The target is a transcriptional regulator from Halobacteriales.

Target sequence: MVDNEPGLEAWKEHTSAFDRVRSVAEAVAQPRSASDIADETLVAENTARSHLKRLVEMSVLLKTDRGGTTLYTPDPLYVRLRTLRELLEEYGHDGLIGL

Starting minibinder sequence: SKEEEKEEIKDVMFDIIDLLFERSKKAKSKERKEALKEIGEELGLLMYIFLKETGESEQAERVKEAIEKVQGDEMDLEELLKLFKKILNEMN

Folding the sequences together gives this model.
Amino acid sequence: MVDNEPGLEAWKEHTSAFDRVRSVAEAVAQPRSASDIADETLVAENTARSHLKRLVEMSVLLKTDRGGTTLYTPDPLYVRLRTLRELLEEYGHDGLIGL
Amino acid sequence: SKEEEKEEIKDVMFDIIDLLFERSKKAKSKERKEALKEIGEELGLLMYIFLKETGESEQAERVKEAIEKVQGDEMDLEELLKLFKKILNEMN
């Protein structure tokens, strides 16, 4: 396959469109548009927009409208929950037992 | 140290509780309210794990019972969060 990018194609094959959009959008350092996120996740823009809307409803992302363009950024609530999970893993529950 | 890690975990839990209170007061749609309730339940499960890991089994059971009450609509999110704050303050 001449167009084979093993890491990107494997990610696309193993990870749902929703999970790819979530993974990129939750990690952005600056607000991003649905178009930018769609490009990075190999997802159609309308599908990405639908998933991003769902992620805002779930309090994973915050939405901002800037000059008629909707932008997305991680929700501080979601970021704090992720930090909590990481701290608990280090404290020993999931990292120590492995069961 | 384990004591420093414990305090950091408590601090993050308090931050999450405060954010949930703020969002609960502003939530207008049923979908937003349900999402916040689910996050409160997730925080509760993490708090249950933390209390078990720190030897606070009786308080862990209080948290588990409260989560079940929220899932059964016997307790709302703000009542759950008040209980969480109380339990965290009792950890010394």

All structures and outcomes here come from a prediction model and its scoring of the interface, and none is confirmed by experiment.

The first trial makes three changes to the starting binder, Glu5Leu in helix 1 and Leu46Asp and Glu53Gln in helix 2, and scores about the same. Positions 5 and 53 still rest against target Tyr91, with Leu5 also reaching target Glu90. Asp46 stays beside target Leu84 and Leu88 and forms a salt bridge with target Arg85, which may offset the cost of placing a charge among leucines. The starting design remains the current lead.

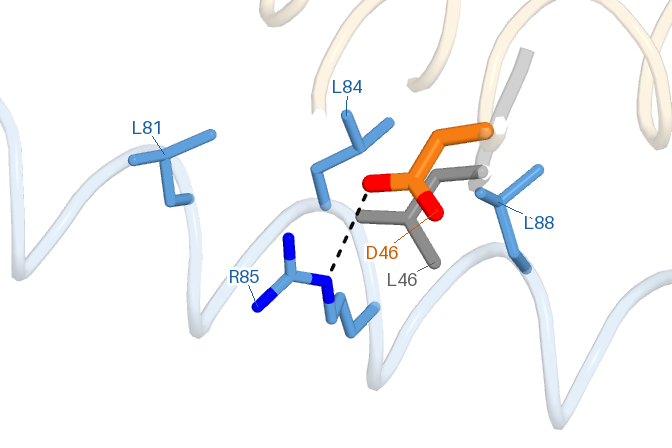
Leu46Asp beside target Leu81, Leu84, Arg85 and Leu88, with the old side chain in gray, the new one in orange and target residues in blue. Here and below, any dashes link polar atoms that lie close in one sampled model; the discussion ignores those that don't recur across predictions.

Trial 2 introduces Ile39Phe in helix 2 and yields a predicted gain. Where the isoleucine meets only target Leu77, the phenylalanine lies against target Ser59, Leu77, Tyr78 and Leu81, suggesting that the larger ring fills a mostly hydrophobic site more completely. Target Glu57 also acquires a hydrogen bond from binder Ser29 and a salt bridge from binder Arg32, so part of the benefit may be indirect. This design becomes the current lead.

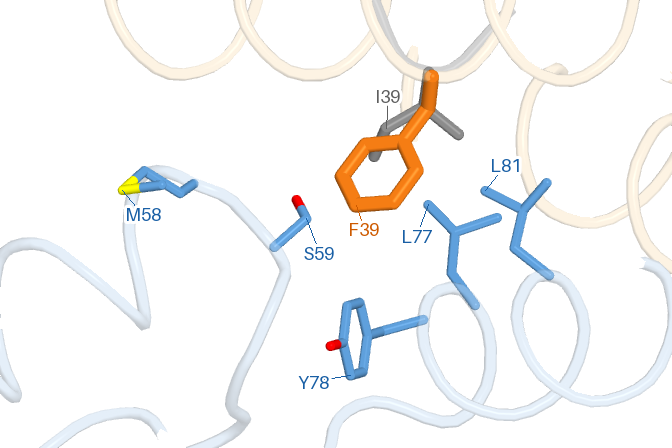
Ile39Phe with target Met58, Ser59, Leu77, Tyr78 and Leu81.

In trial 3, Lys2Arg, Asp15Gln and Arg32Thr leave the prediction essentially unchanged. Arg2 preserves the lysine's hydrogen bond to the backbone of target Tyr91. The other changes trade salt bridges for hydrogen bonds, Gln15 to target Arg80 and Thr32 to the backbone of target Glu57. Neutral polar groups may therefore suffice here, provided the partners stay engaged. None of the changes is kept.

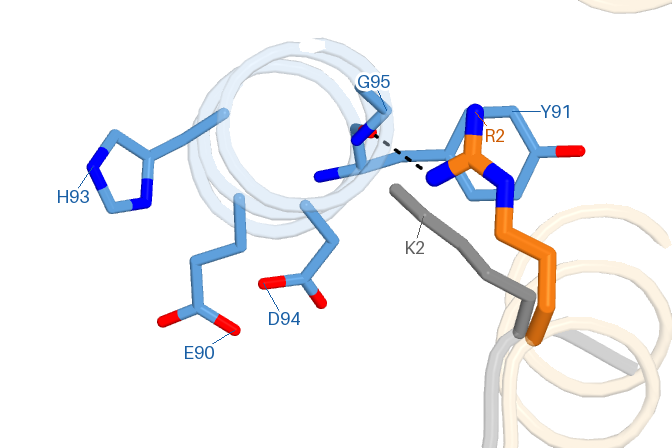
Lys2Arg near target Glu90, Tyr91, His93, Asp94 and Gly95.

Lys2Arg alone, in trial 4, is level with the current lead. This time the arginine, at the start of helix 1, only grazes target Tyr91 and Asp94, and the backbone hydrogen bond is absent. That bond apparently contributes little, and the lysine stays.

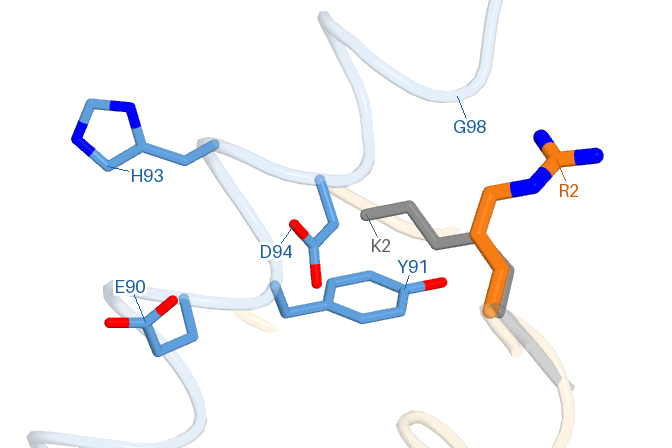
Lys2Arg with target Glu90, Tyr91, His93, Asp94 and Gly98.

Trial 5 combines Asp15Val, Ile16Leu and Arg32Tyr, and the design is predicted to bind more weakly. Leu16 keeps the isoleucine's partners, target Arg80, Leu81 and Leu84, but Val15 cannot pair with the charge of target Arg80. Tyr32 gives up the salt bridge to target Glu57 and finds no lasting substitute, while binder Ser29 and Ala35 let go of target Glu57 and Met58, respectively. These lost contacts plausibly explain the result, although no single change can be blamed. The set is discarded.

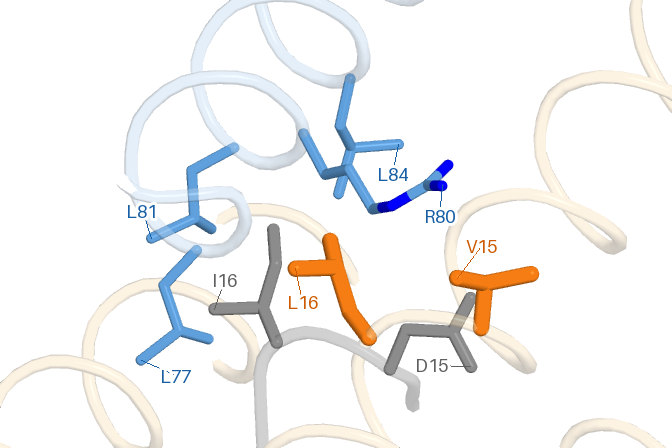
Ile16Leu and Asp15Val beside target Leu77, Arg80, Leu81 and Leu84.

Ile16Ala, in trial 6, brings neither a predicted gain nor a loss. The isoleucine in helix 1 leans on target Arg80, Leu81 and Leu84, whereas alanine merely brushes target Leu77 and Arg80. New contacts from binder Val12 to target Arg80 and Thr83 may compensate for the missing bulk. The current lead keeps Ile16.

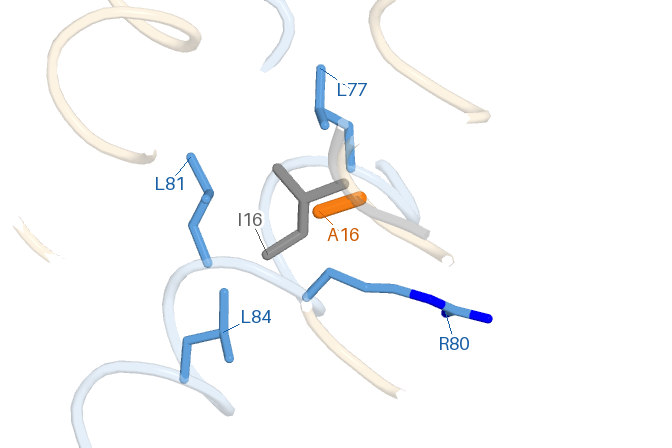
Ile16Ala with target Leu77, Arg80, Leu81 and Leu84.

Trial 7 makes the change Leu45Ile in helix 2, with no appreciable effect on the score. The leucine touches target Leu99, while the isoleucine has no consistent partner. The contact seems dispensable, and the change is not adopted.

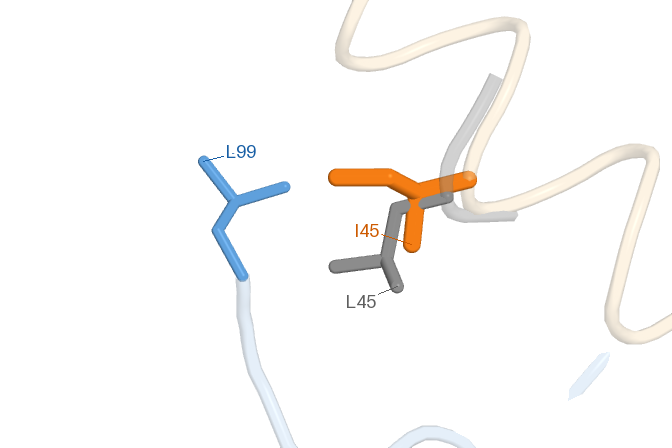
Leu45Ile and target Leu99.

With Glu31Leu, Leu45Asp and Glu53Met, all in helix 2, trial 8 is about as likely to bind as the current lead, by the model. Leu31 removes a negative charge from beside target Glu57 and adds contact with target Met58. Asp45 loses target Leu99, and Met53 takes the glutamate's place against target Tyr91. Relieving the repulsion might be expected to help, but any benefit is either small or cancelled by the other changes. The current lead stands.

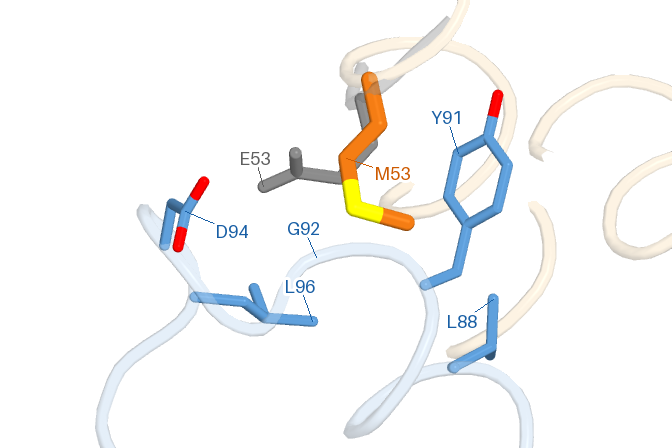
Glu53Met near target Leu88, Tyr91, Gly92, Asp94 and Leu96.

Trial 9 places Lys2Tyr, Ile9Tyr and Leu19Trp along helix 1 and is inferior by the score. Position 2 disengages from target Tyr91, as does binder Thr54. Tyr9 keeps target Leu87 and Tyr91 and bonds to the backbone of the former, but loses the isoleucine's contact with target Leu88. Trp19 spreads beyond target Leu77 to target Pro76 and Arg80. The bulky rings may together disturb the seating of the helix, though their separate effects are unknown, and all are dropped.

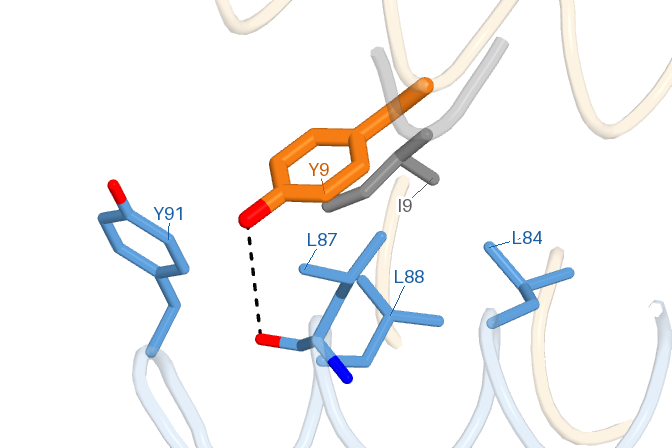
Ile9Tyr with target Leu84, Leu87, Leu88 and Tyr91.

Ile16Arg, Leu45Ile and Ile49Tyr produce a predicted loss in trial 10. Arg16 forms hydrogen bonds to target Thr83 and the backbone of target Arg80, but it brings two positive side chains together and abandons target Leu81 and Leu84. Binder positions 45 and 49 lose target Leu99 and Leu96, respectively. Since Leu45Ile and Ile16Ala are each tolerated alone, the charge repulsion and the lost contact at position 49 are the likelier causes. The changes are set aside.

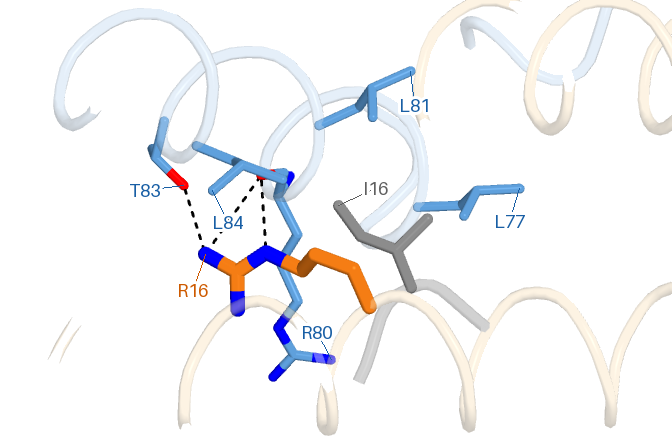
Ile16Arg among target Leu77, Arg80, Leu81, Thr83 and Leu84.

Trial 11, Glu8His, scores on a par with the current lead. Either side chain extends from helix 1 to lie against target Leu87, so this contact appears not to need a negative charge. Binder Glu42 slips away from target Leu81 at no evident cost, and Glu8 is retained.

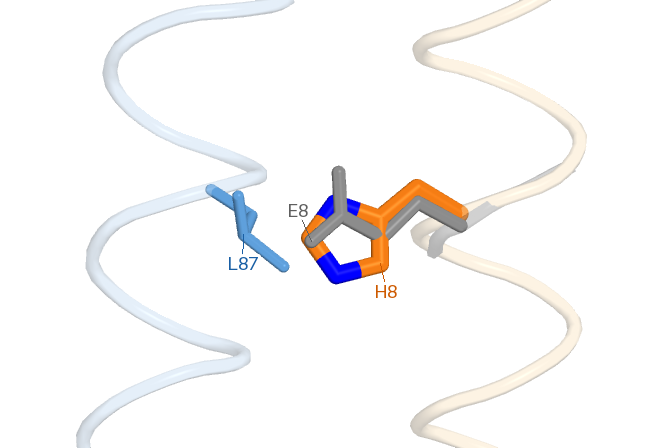
Glu8His beside target Leu87.

Met13Ile, also in helix 1, makes little predicted difference in trial 12. The branched side chain meets target Leu84 just as the methionine does, as suits an exchange between hydrophobic residues of similar size. An added contact between binder Leu43 and target Leu81 brings no clear advantage, so Met13 stays.

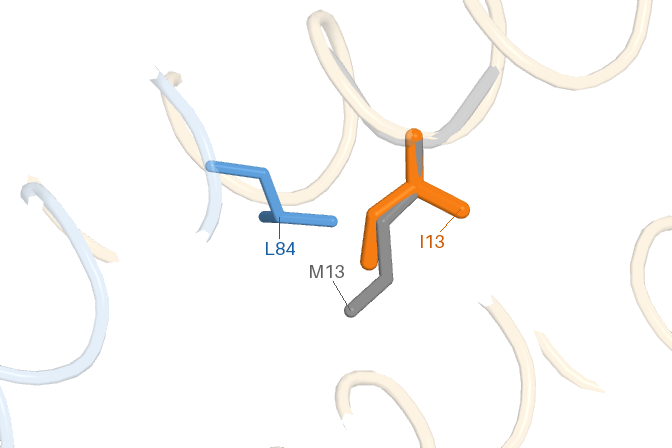
Met13Ile beside target Leu84.

In trial 13, Thr54Trp in helix 2 leaves predicted binding about where it was. Despite its size, the tryptophan only skims target Tyr91, against which the threonine sits. Binder Glu8 gains a hydrogen bond to that tyrosine, while binder Lys2 no longer rests on it and binder Ile9 loses target Leu87. These shifts may balance out, and the change is not carried forward.

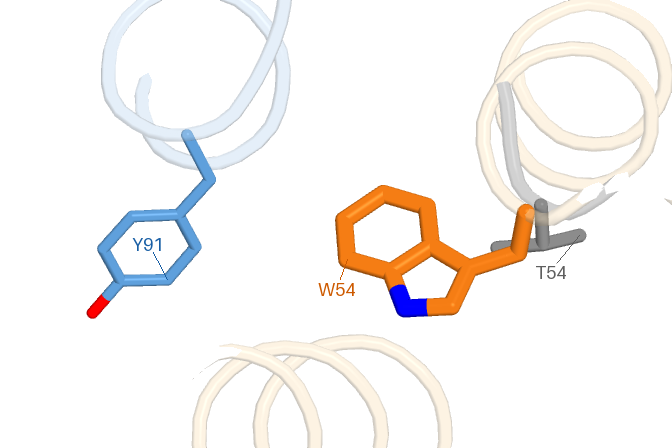
Thr54Trp and target Tyr91.

Trial 14 introduces Glu5Pro and is neutral by the score. Proline maintains the glutamate's contact with target Tyr91. It usually disrupts helices, but is probably tolerated this close to the start of helix 1, where a backbone amide hydrogen is less needed. The current lead is unchanged.

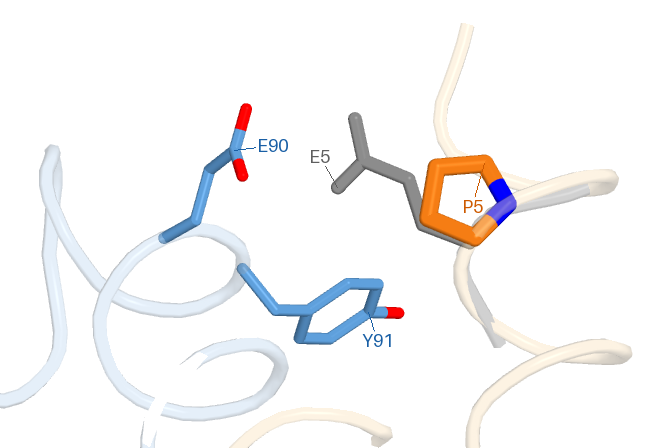
Glu5Pro near target Glu90 and Tyr91.

The Lys2Val design of trial 15 is predicted to bind about as tightly as the current lead. Valine still touches target Tyr91 but lacks the lysine's hydrogen bond to its backbone. As in trial 4, that bond appears optional, and the change is not kept.

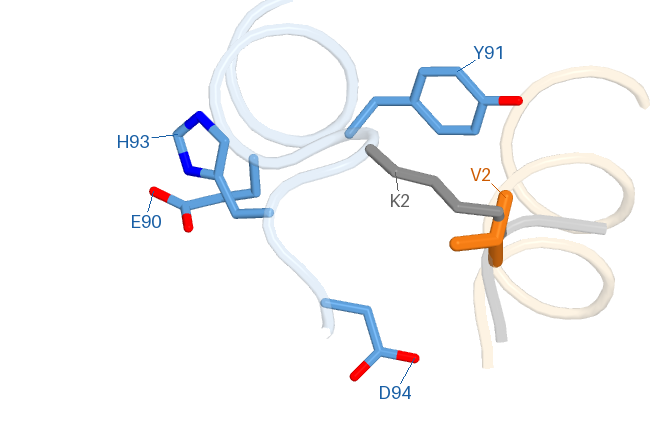
Lys2Val with target Glu90, Tyr91, His93 and Asp94.

Trial 16 combines Arg23Leu, Arg32Ile and Glu42Arg, and the design is less likely to bind, by the model. The changes remove salt bridges to target Asp75, Glu57 and Arg85, respectively. Leu23 settles against target Leu77 and Arg42 stays on target Leu81, but Ile32 has no stable partner. Binder Asp15 also loses its salt bridge to target Arg80, and binder Ser29 and Ala35 again release target Glu57 and Met58. Such a broad loss of polar pairing is a likely cause, although the changes cannot be judged separately. None is retained.

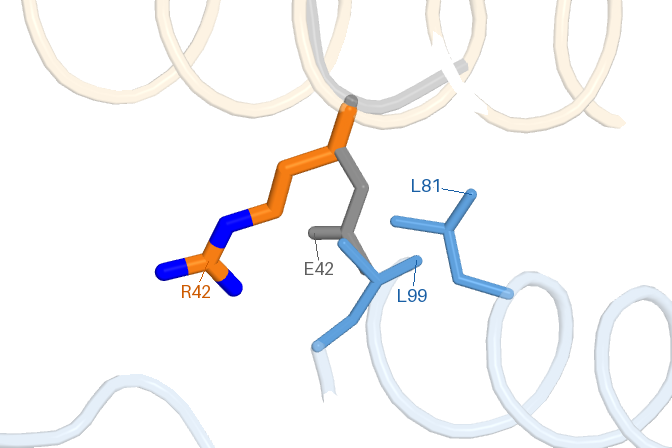
Glu42Arg with target Leu81 and Leu99, the old binder being superimposed on the new pose.

Trial 17 combines Lys2Arg, Arg23Lys and Leu46Phe, and the design is predicted to bind more tightly. Arg2 holds target Tyr91 as the lysine did. Lys23, in helix 1, keeps the salt bridge to target Asp75 and adds contact with target Leu77. Phe46, in helix 2, covers target Leu84, Arg85 and Leu88 like the leucine and also reaches target Leu81, while binder Glu42 loses both that leucine and its salt bridge to target Arg85. Fuller coverage of the target's leucines by the ring is a plausible explanation, and Lys2Arg alone was neutral, but no variant separates Leu46Phe from Arg23Lys. All three changes join Ile39Phe in the current lead.

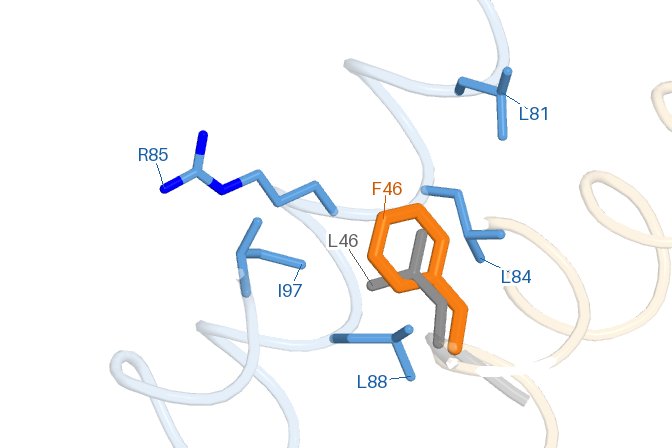
Leu46Phe with target Leu81, Leu84, Arg85, Leu88 and Ile97.

Ala35Met in helix 2 gives a predicted loss in trial 18. The methionine touches target Met58, as the alanine does, and adds no partner. Nearby, binder Ser29 loses its hydrogen bond to target Glu57, and binder Arg32 exchanges its bonds to the backbone of target Val56 and Glu57 for one to target Ser59. The longer side chain probably crowds this polar network out of position, and Ala35 is kept.

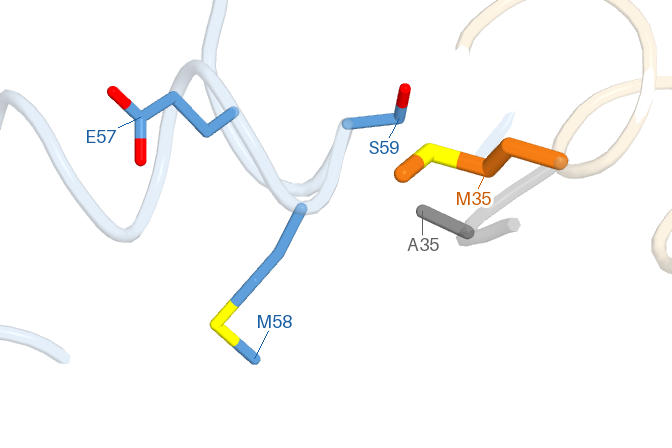
Ala35Met beside target Glu57, Met58 and Ser59.

Trial 19 makes the change Leu88Ala in the binder's own helix 4, and the score hardly moves. Neither side chain has a persistent contact with the target, which fits the lack of effect. Binder Ile49 parts from target Leu96 without a clear penalty, which makes the loss of that contact a weaker explanation for trial 10. The change is not adopted.

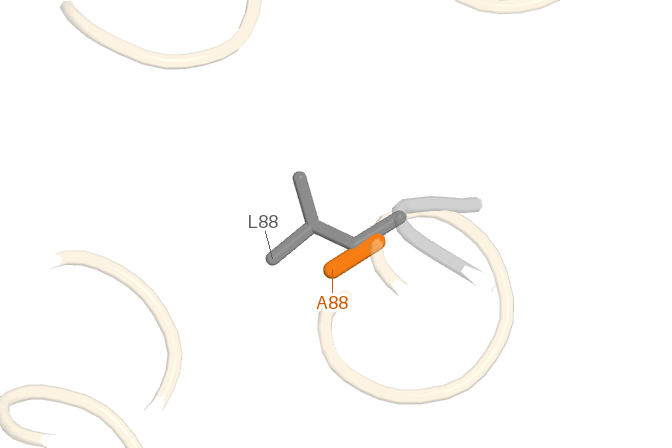
Binder Leu88Ala, with no target residue near enough to be drawn.

The best design overall is that of trial 17, carrying Lys2Arg, Arg23Lys, Ile39Phe and Leu46Phe. It is superior to the start by the score, and its interface is predicted with confidence.

Final sequence: SREEEKEEIKDVMFDIIDLLFEKSKKAKSKERKEALKEFGEELGLFMYIFLKETGESEQAERVKEAIEKVQGDEMDLEELLKLFKKILNEMN

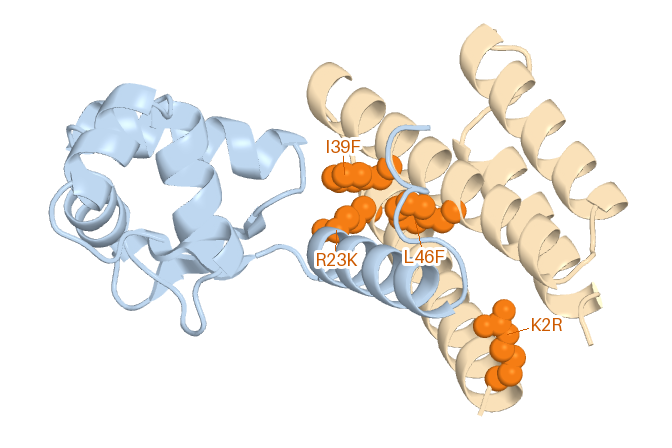
The whole final complex, with the target in pale blue, the binder in pale orange and side chains that differ from the start as orange spheres.

The predictions favor a binder whose first two helices cover the target's hydrophobic stretch of Leu77, Tyr78, Leu81, Leu84, Leu87, Leu88 and Tyr91. Phenylalanine at binder position 39 has the clearest support, and phenylalanine at 46 is supported as part of a combination. Nonpolar side chains at binder positions 9, 12, 13, 16, 19, 20 and 50 complete this surface. Around it, the predictions favor a positive residue at 23 facing target Asp75, an acidic or neutral polar residue at 15 facing target Arg80, a hydrogen bond donor at 32 and a small residue at 35. The last two appear to help binder Ser29 stay bonded to target Glu57, and every trial that breaks this bond shows a predicted loss.

Binder positions 2, 5, 8, 45, 53 and 54 accept varied replacements with little predicted effect. Added bulk at 35 is disfavored on its own. On the less direct evidence of combined changes, the predictions also argue against a positive charge at 16 next to target Arg80, a large hydrophobic residue at 32, several new aromatic rings along helix 1, and replacing several salt bridges with side chains that leave the target's charges unpaired.